# Side-chain swaps in a nanobody against a MaoC family dehydratase

The target is a MaoC family dehydratase from an unclassified Novosphingobium.

Target sequence: MSSAIEDFIRANEGQSQLSDWMLVDQDLIDRFADTTRDWMFMHVDAEKAAETEFGGTIAHGFLLLSLFAPLRGEIERPRVPGLRTGLNYGLDRVRFVSPVRSGSRIRARFTISELSLEAPDKLREVMDVTLEVEGSERPAVVARWLTMYLL

Starting nanobody, numbered sequentially along the chain: EVQLVESGGGLVRAGGSLRLSCAASLRSPTSRIHSSGWFRQDPGKEREFVAAIRWRGGITSYPDSVKGRFTISKDNARNAVYLQMNNLKPEDTAVYYCAVNLVIQLDERRFRYWGQGTQVTVSS

Nothing here is measured in a laboratory: all structures and effects on binding are computed predictions.

## Round 1: G57R

The predicted effect of G57R, in CDR2, is an improvement in affinity over the starting design. Gly57 has no lasting contact, whereas arginine hydrogen-bonds to the backbone of target Gly73 and rests against target Glu74. Its long, positive side chain probably suits this acidic patch, outweighing losses elsewhere, including the salt bridge from binder Asp107 to target Arg31. This variant becomes the current lead.

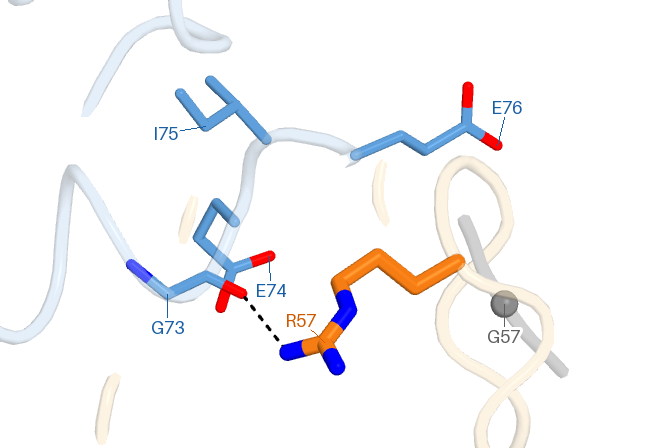
G57R beside target Gly73 and Glu74, with the old side chain gray, the new one orange and target residues blue. Only one of the repeated predictions is pictured each time, with dashes for its possible hydrogen bonds; the discussion ignores those that don't recur across predictions.

## Round 2: R56I, V103Y and R110S

Given R56I in CDR2 and V103Y and R110S in CDR3, predicted binding drops sharply. In the current lead, Arg56 and Arg110 form salt bridges with target Asp20 and Asp27, respectively, while Val103 lies against target Trp21 and Arg105. The variant cannot be placed reliably and is discarded. Removing the charge pairs may contribute, but the swaps cannot be judged separately.

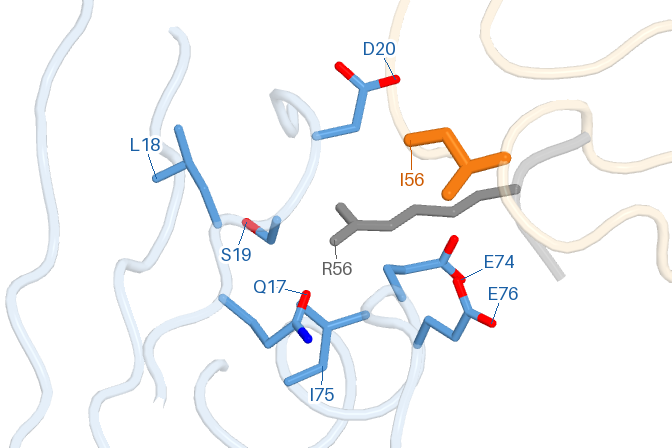
R56I near target Gln17, Asp20, Ile75 and Glu76.

## Round 3: I104E, L106I and R112F

With I104E, L106I and R112F in CDR3, modelled binding is far weaker than for the current lead, which stays. Binder Ile104 normally nestles among target Asp20, Trp21, Met22 and Glu74, binder Leu106 touches target Met22 and Pro70, and binder Arg112 has no regular partner. No dependable pose emerges, though placing glutamate between acidic residues is a plausible cause.

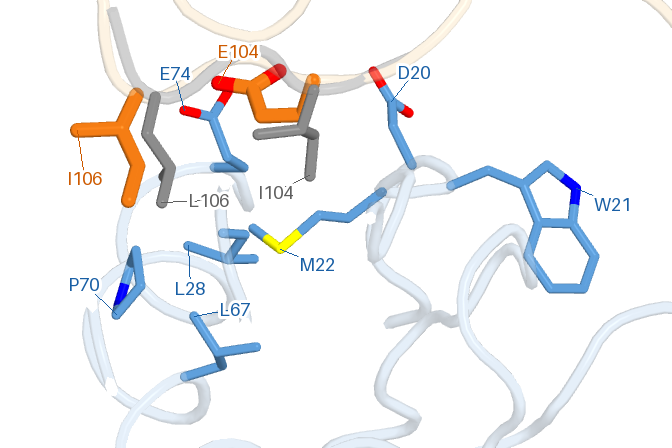
I104E and L106I overlaid on the earlier design's pose, near target Asp20, Met22, Pro70 and Glu74.

## Round 4: I104L

For I104L, the affinity prediction is a decline from the current lead. Leucine keeps the backbone hydrogen bond to target Trp21 and still touches target Met22 and Glu74, but no longer packs against Asp20 and Trp21. Since the side chains are isomers, shape probably matters here: isoleucine branches closer to the backbone. The binder keeps Ile104.

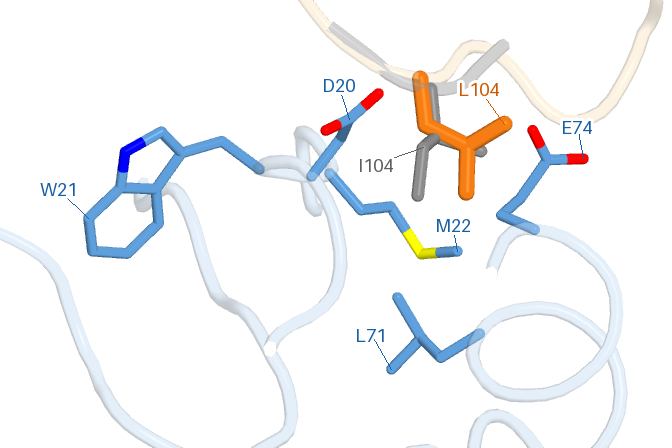
I104L among target Asp20, Trp21, Met22 and Glu74.

## Round 5: R56W

Given R56W in CDR2, computed binding drops. Arg56 forms a salt bridge with target Asp20 and hydrogen-bonds to target Gln17 and the Leu18 backbone. Tryptophan gives these up, lying along target Glu74, Ile75 and Glu76 and bonding to the Gly73 backbone. Binder His34 also loses its hydrogen bond to target Asp20. The ring apparently cannot repay the lost polar contacts, so arginine stays.

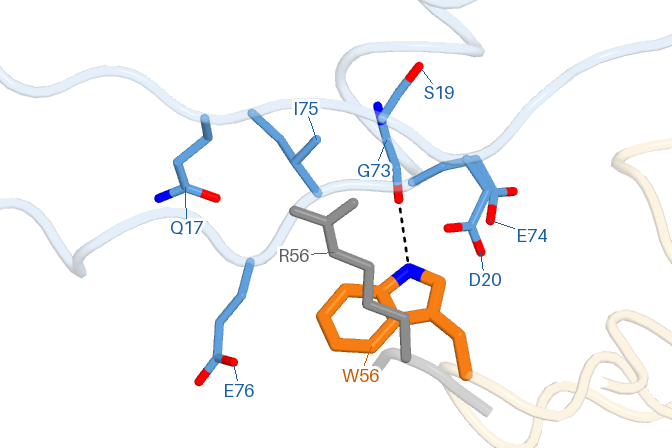
R56W with target Asp20 and the stretch from Gly73 to Glu76.

## Round 6: R57G, V103D and R110K

With R57G, V103D and R110K in place, binding is predicted to be weaker than for the current lead. Binder Asp103 gains a salt bridge to target Arg105 but loses valine's contact with target Trp21. Binder Lys110 pairs with target Asp25 as well as Asp27, while binder Gly57 surrenders the contacts from round 1. New salt bridges do not guarantee a better design, and the set is dropped.

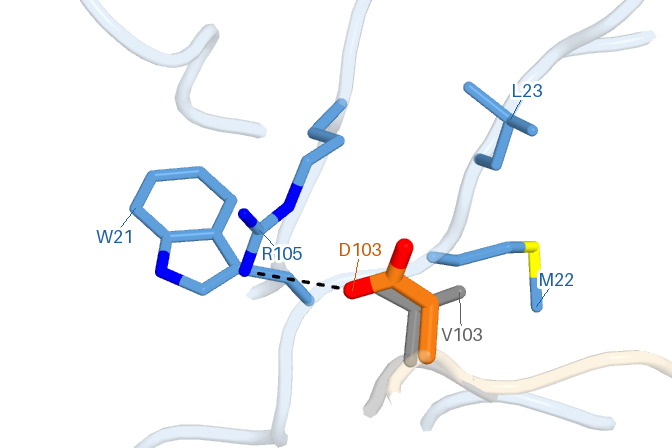
V103D beside target Trp21 and Arg105.

## Round 7: V103Y

On its own, V103Y brings a decline in predicted affinity from the current lead. Tyrosine meets the same target residues as valine, Trp21 and Arg105, so the contacts do not explain the loss. The binder retains Val103.

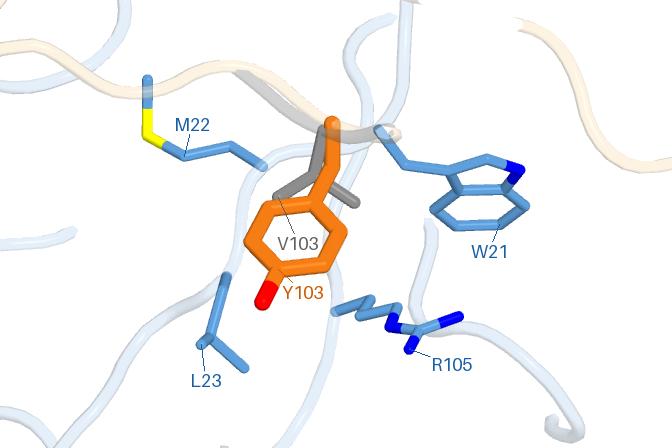
V103Y near target Trp21, Leu23 and Arg105.

## Round 8: L106G

Modelled binding falls with L106G in CDR3. Leucine covers target Met22 and Pro70, while glycine has no side chain to reach them. The salt bridge from binder Arg110 to target Asp27 also disappears. Uncovering a hydrophobic patch, and perhaps loosening the loop, could account for the result. The swap is not kept.

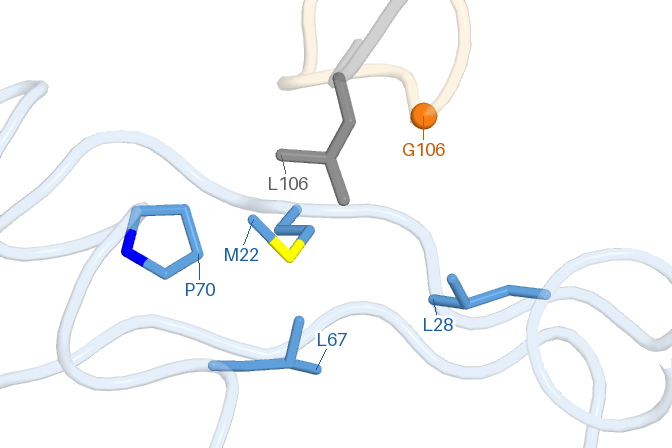
L106G facing target Met22, Leu28, Leu67 and Pro70.

## Round 9: L106M

With L106M in place, predicted binding is stronger than for the current lead. Methionine preserves the contacts with target Met22 and Pro70 and extends to Leu28 and Leu67. Binder Ile104 also regains a backbone hydrogen bond to target Leu23, lost in round 1. A longer, flexible side chain seems to fill this hydrophobic patch better. L106M joins G57R in the current lead.

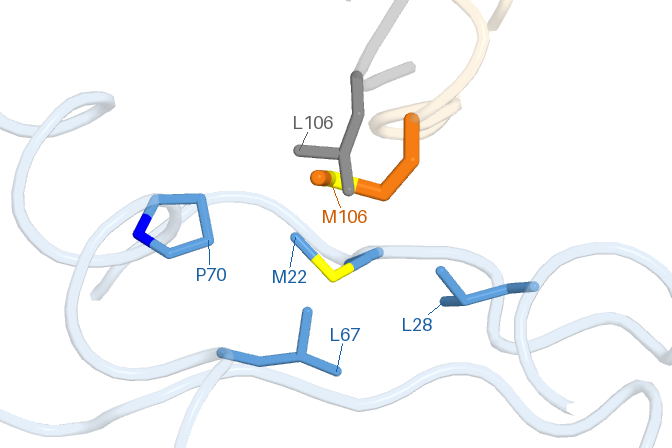
L106M facing target Met22, Leu28, Leu67 and Pro70.

## Round 10: D107N

For D107N in CDR3, computed affinity shows no real departure from the current lead. Neither aspartate nor asparagine holds a steady contact with the target, which may be why removing the charge matters little. The current lead is unchanged.

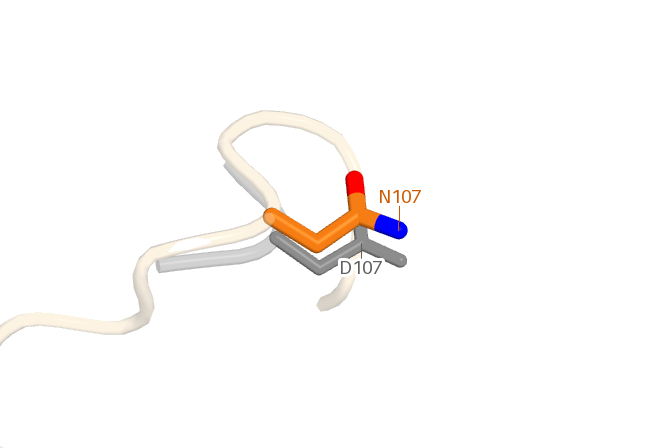
D107N, with no target residue close enough to be drawn.

## Round 11: M106L, D107S and R110K

Given M106L, D107S and R110K, all in CDR3, expected binding drops. Binder Leu106 lacks methionine's contact with target Leu67, and binder Ser107 only grazes target Asp27. Binder Arg110 now pairs with target Asp25 and Asp27, whereas lysine holds only Asp25. The decline agrees with round 9, although it cannot be assigned to leucine alone. The set is left behind.

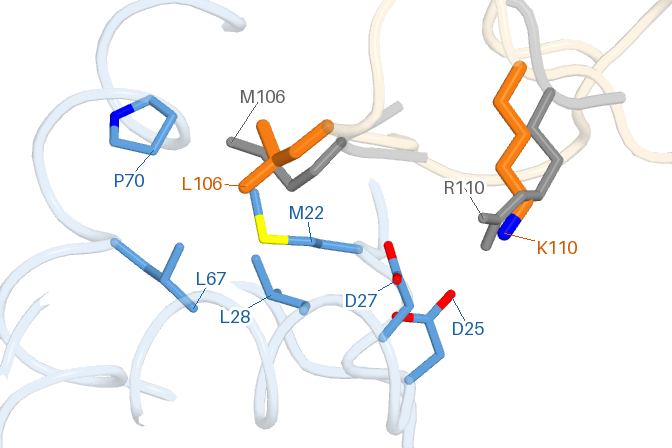
M106L and R110K near target Met22, Asp25, Asp27 and Leu67.

## Round 12: I104N

With I104N in place, modelled binding is far weaker than for the current lead. Ile104 packs into the target around Met22 while its backbone hydrogen-bonds to target Trp21 and Leu23. The asparagine variant has no trustworthy pose and is rejected. A smaller, polar side chain probably cannot supply the packing that supports this backbone pairing.

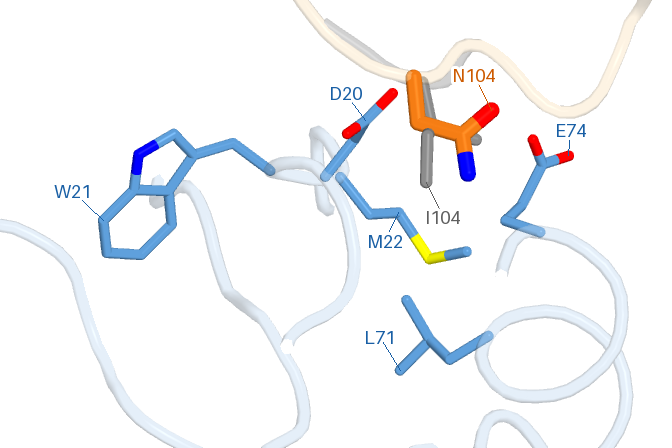
I104N overlaid on the earlier design's pose, among target Asp20, Trp21, Met22 and Glu74.

## Round 13: R110H

The affinity prediction for R110H is a decline from the current lead. Arginine forms salt bridges with target Asp25 and Asp27, despite the nearby positive charge of target Arg31. Histidine makes no persistent contact, likely because it is shorter and mostly uncharged. Binder Met106 also loses touch with target Pro70. The swap is set aside.

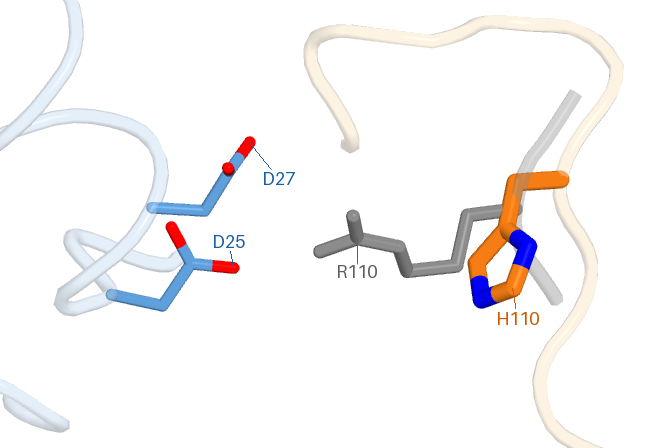
R110H near target Asp25 and Asp27.

## Round 14: R56L, R57Y and Q105K

Given R56L and R57Y in CDR2 and Q105K in CDR3, predicted binding falls steeply. In the current lead, Arg56 pairs with target Asp20, Arg57 bonds to the backbone of target Gly73, and Gln105 just brushes target Leu23 and Asp25. Stripping positive charge from CDR2 may be costly, but the variant's placement is too uncertain to tell. None of these swaps carries forward.

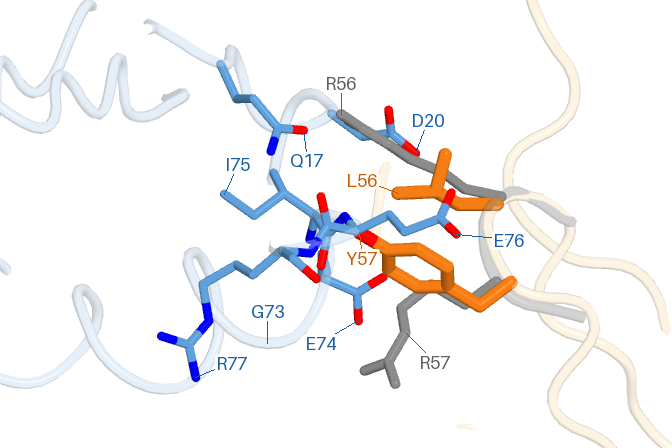
R56L and R57Y overlaid on the earlier design's pose, near target Asp20, Gly73 and Glu74.

## Round 15: V103L

With V103L in CDR3, computed binding is far weaker than for the current lead. Valine sits against target Trp21 and Arg105, while leucine yields no reliable pose to compare. Size alone is an unlikely explanation, since the larger tyrosine costs less in round 7. Valine's compact, branched shape may be what suits the site, and it stays.

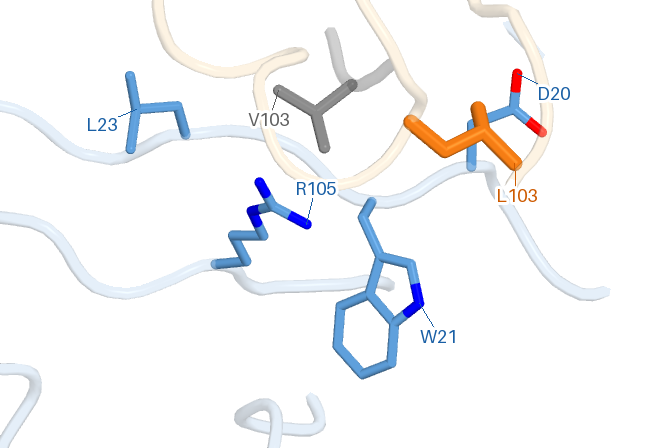
V103L overlaid on the earlier design's pose, beside target Trp21 and Arg105.

## Round 16: H34Y, R54N and I104F

Together, H34Y in CDR1, R54N in CDR2 and I104F in CDR3 bring a large decline in predicted affinity. The current lead has His34 hydrogen-bonded to target Asp20, Arg54 paired with target Glu74, and Ile104 touching both. Crowding by larger rings or the loss of charge could be responsible, but the variant cannot be positioned with confidence. The current lead stands.

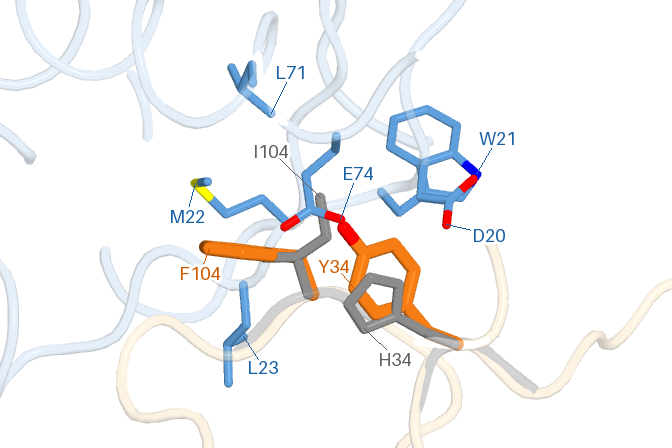
I104F and H34Y overlaid on the earlier design's pose, near target Asp20, Trp21 and Glu74.

## Round 17: D107N, E108P and R110K

Given D107N, E108P and R110K in CDR3, predicted binding rises. Binder Asn107 lightly touches target Asp27 and Arg31, and position 108 has no stable contact before or after. Binder Lys110 keeps the salt bridge to target Asp25, loses that to Asp27, and avoids arginine's close approach to target Arg31.

Elsewhere, binder Gln105 gains a hydrogen bond to target Asp25, and binder Arg56 settles against target Glu74 as Arg57 stops packing there. Binder His34 loses its bond to target Asp20. Proline may stiffen the loop, and shedding negative charge may suit this acidic surface, but no single swap can take the credit. All three enter the current lead.

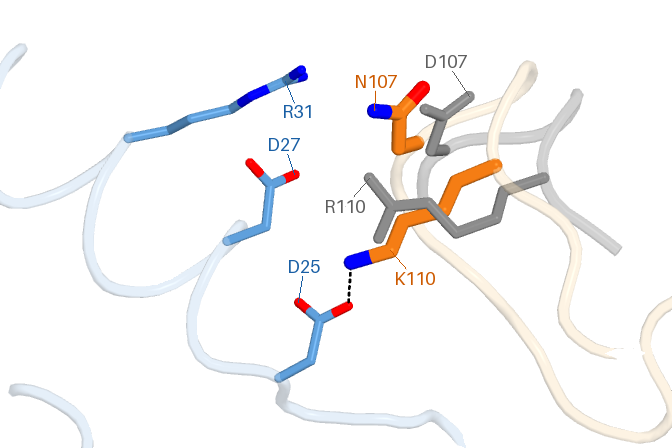
R110K and D107N near target Asp25, Asp27 and Arg31.

## Round 18: R56T

With R56T in CDR2, modelled binding is about the same as for the current lead. Arg56 lies against target Glu74 and Ile75 and bonds to their backbones, while threonine touches and hydrogen-bonds to Glu74. Unlike in round 5, arginine has no salt bridge with target Asp20 to lose, which may explain the tolerance. The current lead keeps Arg56.

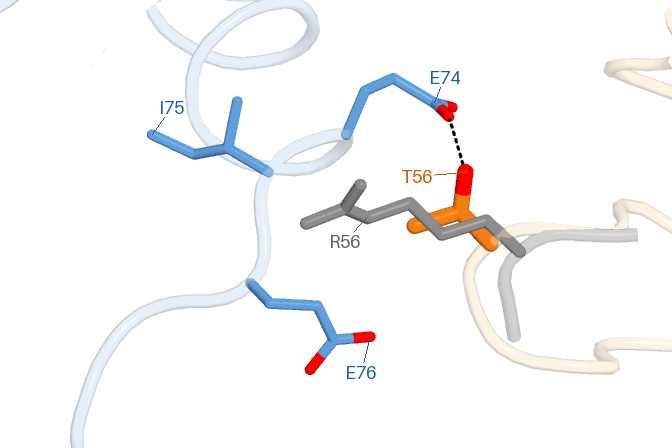
R56T beside target Glu74, Ile75 and Glu76.

## The resulting design

The best design carries G57R, L106M, D107N, E108P and R110K. It is predicted to bind far better than the starting nanobody, with moderate confidence in the modelled interface.

Final sequence: EVQLVESGGGLVRAGGSLRLSCAASLRSPTSRIHSSGWFRQDPGKEREFVAAIRWRRGITSYPDSVKGRFTISKDNARNAVYLQMNNLKPEDTAVYYCAVNLVIQMNPRKFRYWGQGTQVTVSS

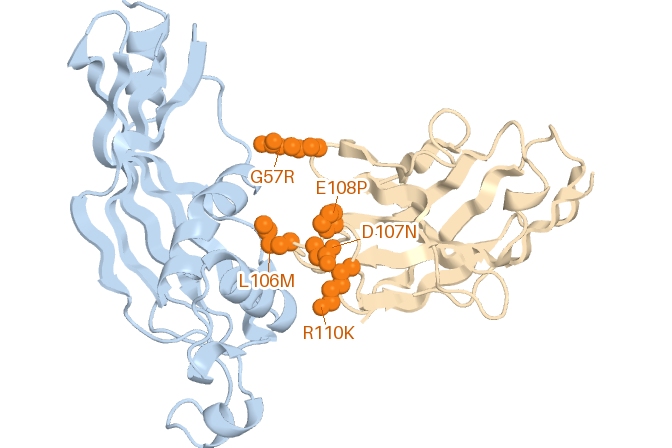
The whole final complex, with the target pale blue, the binder pale orange and side chains that differ from the start as orange spheres.

## What this target wants from a binder

The predictions favor a closely fitted hydrophobic core in CDR3. Binder Val103 lies against target Trp21 and Arg105, and binder Ile104 packs beside target Met22 while bonding to the backbones of Trp21 and Leu23. Binder position 106 does best with methionine, which in the final design covers target Met22, Leu28 and Pro70.

Around that core, they favor positive and hydrogen-bonding side chains. Binder Arg32, Arg54 and Lys110 end up paired with target Asp20, Glu74 and Asp25, respectively, and binder Gln105 also bonds to Asp25. Binder Arg56 and Arg57 engage the target backbone from Gly73 to Ile75, although threonine serves about as well at 56 in the final setting. Binder Asn107 and Pro108 are supported only as a set with Lys110.

The predictions argue against replacing binder Val103 or Ile104, even with leucine, and against glycine at 106, histidine at 110 or tryptophan at 56.